Side-chain swaps in a nanobody against an archaeal TATA-box-binding protein

The target was the TATA-box-binding protein of a Thermoplasmatales archaeon, a factor that recognizes promoter DNA. The site lay mostly on its strands and took in several loops, with hydrophobic residues interspersed among acidic and basic ones.

Target sequence: MILLFKVDQGKTFIKGIYILLEGHSMEDVVTENIIVEAKISDEFDLDAIAKELPDAKYNPDEFPGIEIRFPRASTIITKRGDFICSGAKDINEAKELLAKVVDILKEKGFKAKKKVKIGIKNLVISKDVKRWIDVKKLSLDLENVEYNPDKFPGAIYRGENGLIALIFDSGKIVCVGSADKKVLERFLKEVMEKIEGVG

Starting nanobody: QVQLQESGGGLVQSGGSLRLSCAASRNILSFLVMGWYRQAPGNQRELVASIFTSGTIYYVDSVKGRFTISRDIAENTVYLQMNSLNPEDTAVYYCKGYEFSRGRSADYWGKGTQVTVSS

Computed backbone of the complex, before any changes:
């Protein structure tokens, strides 16, 4: 809609605003969480692995895998040979943790692979617009926004294709629903435009 | 303040079916894994089925082939379809969300819904 944001500022808008929007969006967007998955073996004998990893968390009656925790992240290995990582700051850290887990497993005599395809399975991004947002007014003015503070402190903006934005009166916006960062960033821009249109 | 609310429990005869729902007050994709657990009288709570954020699913052996876990991201709800029920499935069923972020873990539990299977 806006070309790109500030249509009424034509000549500066075409060049200057485009550059500002791209720089601003890219610099101010934070990756809050990334969940990745890879297949690092055909299968694992979790009971055998747990005996060799006493510091790892394993109770198959309560949790569907062995959890190996790192300072910022949790990694899980499953019976079917999956590696799952939550809490890494980016894909590169997730790759490093995968390599560490594979090295640990190999050192203990278990088969595992490092050269694997790593898929992003969930991505959470956020932006602080650094101003108060009237989330109640937003929910009254927009059909796709729900606000029930007794259940959740933010407004829930529902986009197409499972995209969801959580909007807080503090000015924080959290976007989820796609593993593609570009998709989430475009959605974030859409949400910000809707917030500004309401006032 | 995360809230999980189960529904869909009840009395059903052996061989019957029930569908449980777990409505969440927070985006269900924010959890690393969500799952269904059950507790029969006098027993400890046990895992039944789990769904990871990725969509990867796990079932315990006793329910495999009979129960199906699924979710509706737009409705923010996780489901457990239970078929071919037998009296041993009688329990209170709980929804759980497990989160790990920024070096901290958290468990969120629903209040439970009773499932009773008559012989």
């Amino acid at each position: 809609m806006i070309l790109l944001f500030k249509v009424d500022q034509g000549k500066t808008f075409i060049k200057g605003i485009y550059i500002l929007l791209e720089g601003h969006s890219m610099e101010d967007v934070v990756t809050e969480n990334i969940i990745v998955e890879a297949k690092i073996s055909d299968e694992f004998d979790l009971d055998a692995i747990a005996k060799e990893l006493p510091d790892a968390k394993y109770n198959p009656d309560e949790f569907p895998g062995i959890e190996i925790r790192f300072p910022r992240a949790s990694t899980i290995i499953t019976k079917r040979g999956d590696f799952i990582c939550s809490g890494a700051k980016d894909i590169n850290e997730a790759k490093e943790l995968l390599a560490k887990v594979v090295d640990i497993l190999k050192e203990k005599g278990f088969k595992a692979k490092k050269k694997v395809k790593i898929g992003i399975k969930n991505l959470v991004i956020s932006k602080d617009v650094k101003r108060w947002i009237d989330v109640k007014k937003l929910s009254l003015d927009l059909e796709n926004v729900e606000y029930n503070p007794d259940k959740f402190p933010g407004a829930i903006y529902r986009g197409e294709n499972g995209l969801i934005a959580l909007i807080f009166d503090s000015g924080k916006i959290v976007c989820v629903g796609s593993a593609d960062k570009k998709v989430l960033e475009r959605f974030l821009k859409e949400v910000m435009e809707k917030i500004e249109g309401v006032g | 303040q995360v809230q999980l609310q189960e529904s869909g429990g009840g009395l059903v005869q052996s061989g019957g079916s029930l569908r449980l729902s777990c409505a969440a007050s927070r985006n269900i994709l924010s959890f690393l894994v969500m799952g269904w657990y059950r507790q029969a009288p006098g027993n400890q709570r046990e895992l039944v089925a789990s769904i990871f954020t990725s969509g990867t699913i796990y079932y315990v052996d006793s329910v495999k082939g009979r129960f199906t876990i699924s979710r509706d991201i737009a409705e923010n709800t996780v489901y457990l379809q239970m078929n071919s029920l037998n009296p041993e499935d009688t329990a209170v069923y709980y929804c759980k969300g497990y989160e790990f972020s920024r070096g901290r873990s958290a468990d969120y539990w629903g209040k439970g819904t009773q499932v009773t299977v008559s012989s």

Residues were numbered sequentially along each chain, without an antibody numbering scheme. All structures and outcomes were computed, and no affinity was measured. Each step was made on the best design so far and compared with it.

The first step was F100->G in CDR3, where the phenylalanine lay against target R69, A73 and S74 and its backbone hydrogen-bonded to target S86. Predicted engagement was comparable to the starting design, which was kept. Glycine only grazed target S74, and the nanobody shifted. Its L29 lost a backbone hydrogen bond to target N122, while its E75 gained a salt bridge to target R158. New contacts in the shifted pose may have offset the missing ring.

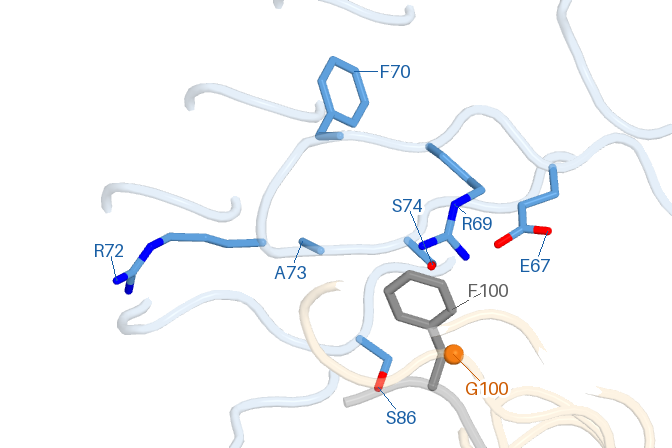
F100->G near target R69, A73, S74 and S86, with the old side chain in gray, the new residue in orange and target residues in blue. Each close-up shows one of several predicted models, with close polar atoms joined by dashes; the description keeps to bonds found in a majority of the models.

Next came S105->G, at a CDR3 serine that hydrogen-bonded to target R69. The variant was expected to bind on par with the starting design and was not kept. Glycine hardly reached the arginine, and the pose moved, giving up contacts with target V176 and R158. The serine's hydrogen bond seemed to be worth little.

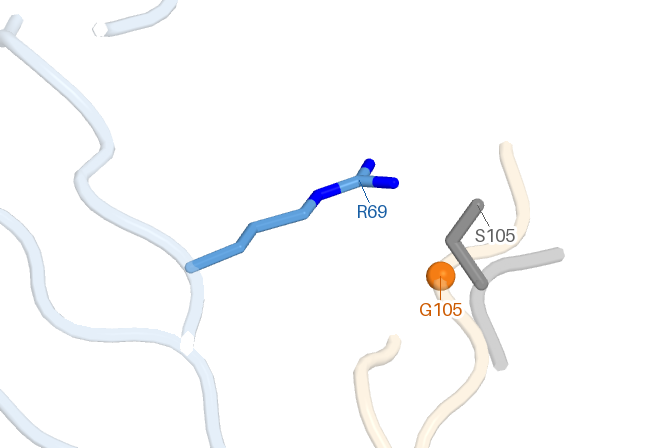
S105->G beside target R69.

Y98->G removed a CDR3 tyrosine that rested on target F63 and E67 and hydrogen-bonded to target E67 and R69. The computed effect on binding was unfavorable, and the swap was dropped. The variant could not be placed reliably on the target, so its contacts were unknown. Losing both the ring and its hydroxyl probably removed an anchor.

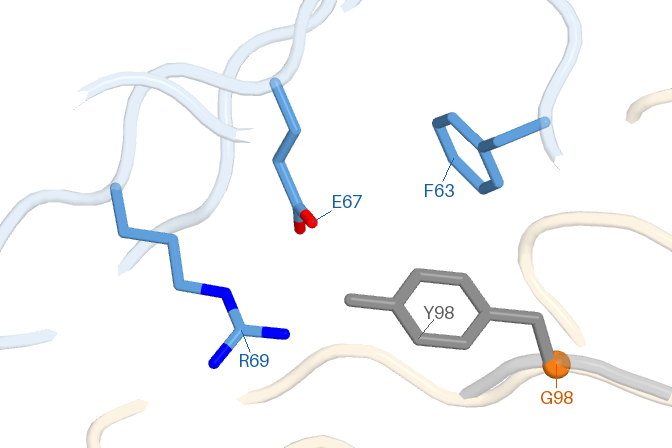
Y98->G laid onto the earlier design's pose, with target F63, E67 and R69.

Y58->D replaced a CDR2 tyrosine that leaned on target P64. Predicted engagement improved, and this became the best design so far. The aspartate formed salt bridges with target K79 and R80, while the nanobody's S50 took up contact with the proline. Beside two basic loop residues, a carboxylate apparently offered more than an aromatic ring.

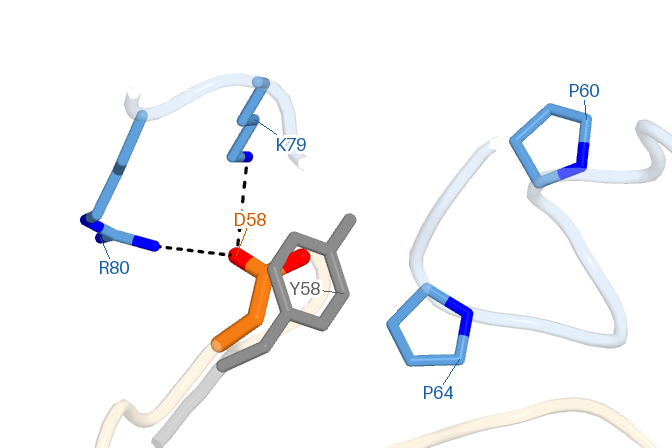
Y58->D among target P60, P64, K79 and R80.

S30->M/S54->T changed two loops at once. In CDR1, S30 only brushed target I35 and N122, and in CDR2, S54 hydrogen-bonded to target E37 and sat against target K121. The variant was expected to bind far more strongly, and both swaps were carried forward. Methionine lightly touched a hydrophobic patch of target L166, V174 and V176. Threonine kept the serine's contacts, and the nanobody's neighboring T53 gained a hydrogen bond to target N122. Added nonpolar surface or a steadier CDR2 may have helped, but neither swap was tried alone, so the credit could not be divided.

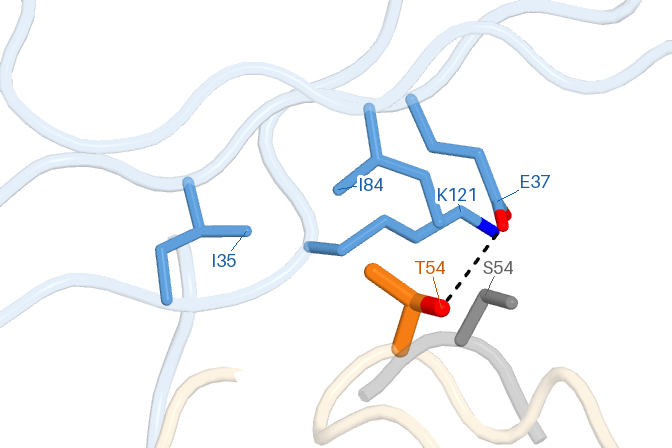
The S54->T swap with target I35, E37, I84 and K121.

D58->Y put the tyrosine back in place of the aspartate, which now lay against target K79. The modelled effect on binding was unfavorable, so D58 stayed. The ring returned to target P64, and the nanobody's K96 lost a hydrogen bond to the backbone of target E62. The reversal supported the inference that an acid suited this basic corner.

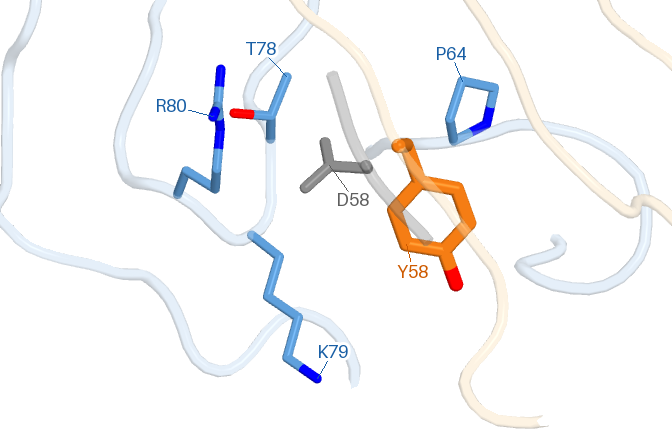
D58->Y near target P64, T78, K79 and R80.

Y59->R changed the adjacent CDR2 residue, whose backbone hydrogen-bonded to target K79. Predicted engagement was reduced, and the tyrosine was retained. Arginine made only marginal contact with the lysine, and the hydrogen bond was gone. Extra positive charge near a basic loop may have hurt, or the tyrosine may have supported the local backbone. The contacts did not settle which.

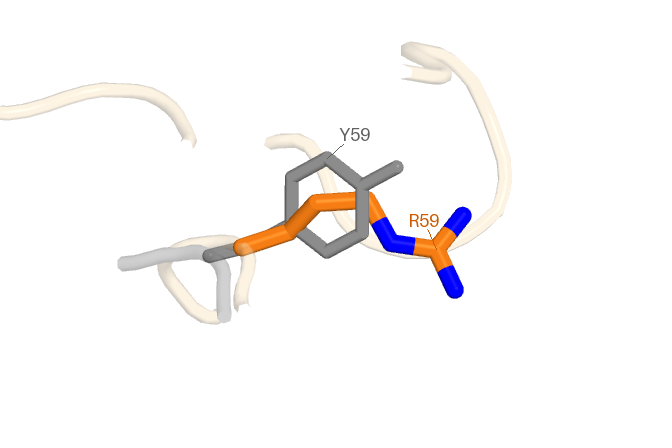
Y59->R, with no target residue close enough to be drawn.

R102->K altered a CDR3 arginine that formed a salt bridge with target E32. Expected binding was on par with the best design so far, which stayed as it was. Lysine made the same salt bridge, suggesting that either long basic side chain could serve here.

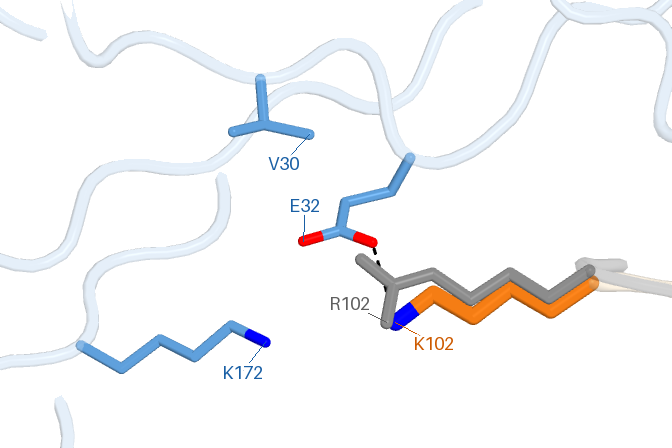
R102->K with target V30, E32 and K172.

S101->E replaced a CDR3 serine that sat against target N33. The computed effect on binding was unfavorable, and the swap was set aside. Glutamate still touched the asparagine but brought its negative charge close to target E32, and the backbone of the nanobody's F100 lost a hydrogen bond to target N33. Repulsion from the same acid that paired with the nanobody's R102 was the likely cause.

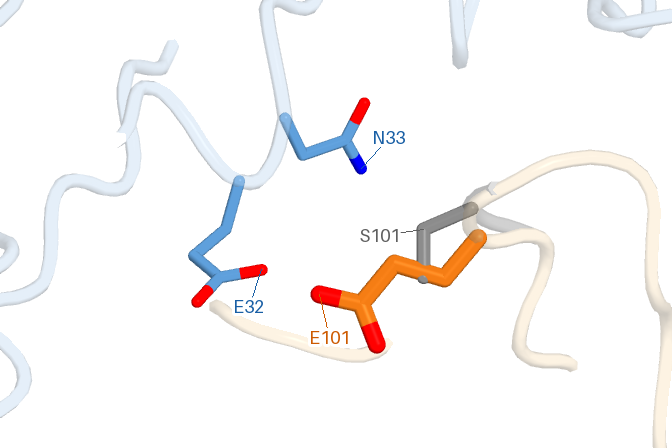
S101->E beside target E32 and N33.

F100->S changed the CDR3 phenylalanine, which by now contacted target R69, R72, A73, S74 and S86, with backbone hydrogen bonds to target N33 and S86. Predicted engagement fell, so F100 remained. Serine kept the backbone bonds but none of the packing, which suggested that the ring contributed in this pose. Glycine had been tolerated here, but in an earlier design and with a shift that may have compensated.

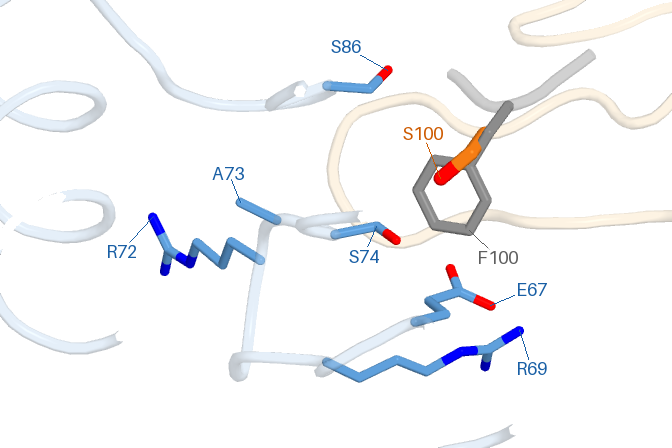
F100->S with target R69, R72, A73, S74 and S86.

Y98->F took just the hydroxyl from the CDR3 tyrosine, which touched target F63 and hydrogen-bonded to target E67 and R69. The variant was expected to bind far more weakly and was discarded. The ring still met target F63, but both hydrogen bonds disappeared, as did one from the backbone of the nanobody's A74 to target R158. Together with the glycine result, this pointed to the hydroxyl as a key link, probably because it gave the two charged side chains a polar partner.

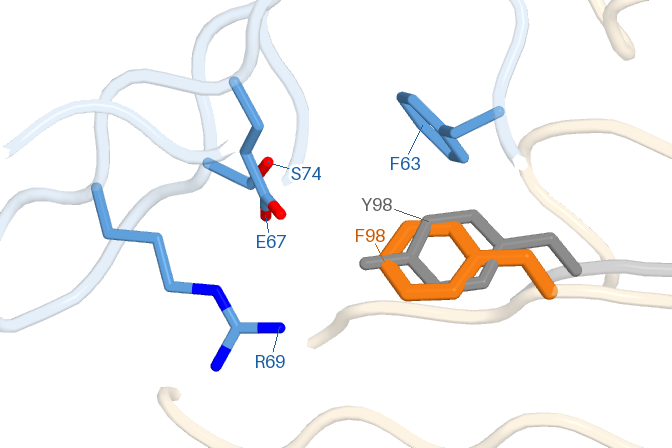
Y98->F with target F63, E67, R69 and S74.

D58->Y/Y59->P replaced both the aspartate lying against target K79 and the tyrosine whose backbone bonded to it. The modelled effect on binding was strongly unfavorable, and neither swap was kept. The new tyrosine moved onto target P64, which lost its contacts with the nanobody's L47 and S50. Proline only skimmed target R80, and the backbone bond was lost. D58->Y alone had cost less, so proline probably added to the damage, as its rigid ring and lack of an amide hydrogen often suit a strand poorly.

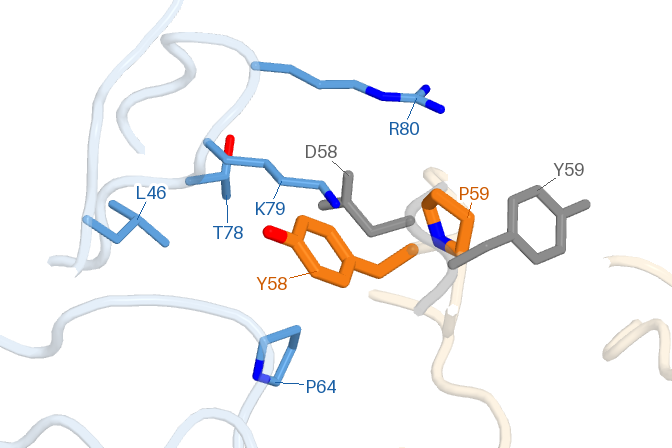
D58->Y/Y59->P near target P64, T78, K79 and R80.

Y59->N/Y98->F changed two tyrosines, one bonded through its backbone to target K79 and the other resting on target F63 and bonded to target E67 and R69. Predicted engagement was greatly reduced, and the pair was dropped. Asparagine preserved the backbone bond, though the nanobody's D58 no longer lay against target K79. Phenylalanine again kept only the ring contact, and the nanobody's S105 also let go of target R69. Y98->F had caused a large loss by itself, so little could be concluded about asparagine.

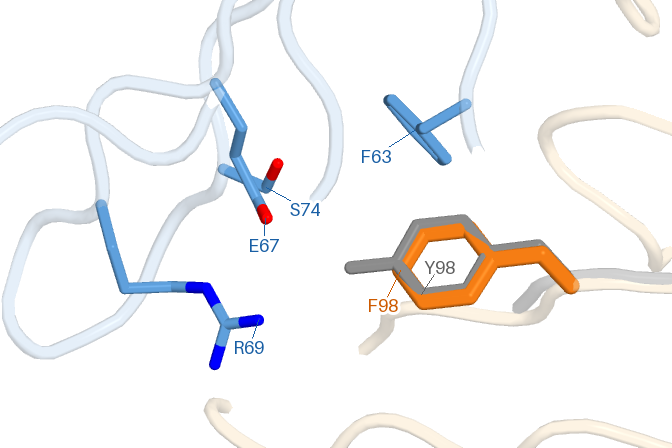
The Y98->F swap of this pair, with target F63, E67, R69 and S74.

F31->I changed a CDR1 phenylalanine that had no steady contact with the target. The variant was expected to bind more strongly and became the best design so far. Isoleucine made no steady contact either, but the nanobody's M30 now settled against target V174, and its Y98 against target E67. The benefit was presumably indirect, perhaps because a smaller, branched side chain let CDR1 seat differently.

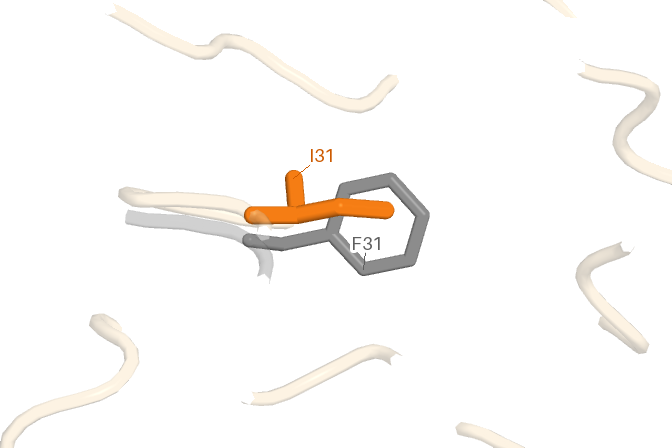
F31->I, with no target residue near enough to be drawn.

L29->F replaced a CDR1 leucine that touched target V176 and hydrogen-bonded through its backbone to target N122. The computed effect on binding was strongly unfavorable, and leucine stayed. Phenylalanine kept that bond and spread across target N122, V176 and G177, but the nanobody's F100 lost its backbone bond to target N33. The added local contact did not explain the loss, though a bulky ring may have disturbed the fit farther along the interface.

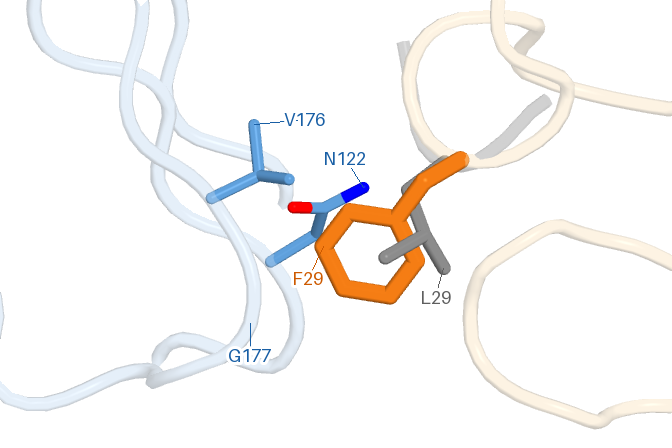
L29->F against target N122, V176 and G177.

S105->F changed the CDR3 serine that hydrogen-bonded to target R69. Predicted engagement was much reduced, and the swap was not kept. The ring lay against the arginine in place of the hydrogen bond, and the nanobody's F100 again lost its bond to target N33. Since glycine had been tolerated here in the starting design, crowding was a likelier cause than the missing hydroxyl.

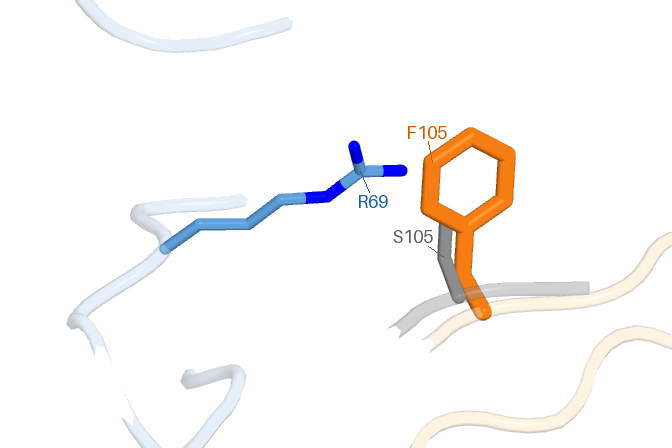
S105->F beside target R69.

The best design overall carried S30->M/F31->I/S54->T/Y58->D. It was predicted to bind far better than the starting nanobody, and its interface was modelled with confidence.

Final nanobody: QVQLQESGGGLVQSGGSLRLSCAASRNILMILVMGWYRQAPGNQRELVASIFTTGTIDYVDSVKGRFTISRDIAENTVYLQMNSLNPEDTAVYYCKGYEFSRGRSADYWGKGTQVTVSS

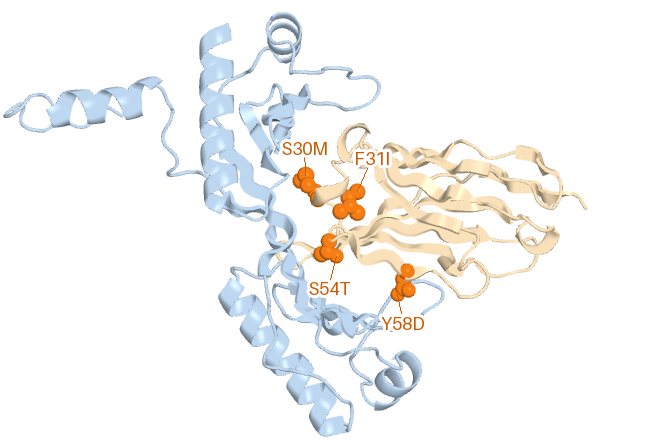
The whole final complex, with the target in pale blue, the nanobody in pale orange and the side chains that differ from the start as orange spheres.

In CDR3, the predictions favored tyrosine at position 98, with its ring on target F63 and its hydroxyl reaching target E67 and R69. They also favored phenylalanine at 100, a basic residue at 102 facing target E32, and a small one at 105. In CDR2 they favored aspartate at 58 beside target K79 and R80, with tyrosine kept at 59. Methionine at 30, against target V124 and V174, and threonine at 54, bonded to target E37, were supported as a pair, and CDR1 did best with leucine at 29 and isoleucine at 31. The nanobody's L32 and F52 covered the hydrophobic strand surface around target I76 in both the starting and final designs, but were never varied. The changes to avoid, by these predictions, were losing the hydroxyl at 98, an acid at 101, arginine or probably proline at 59, and a bulky ring at 29 or 105.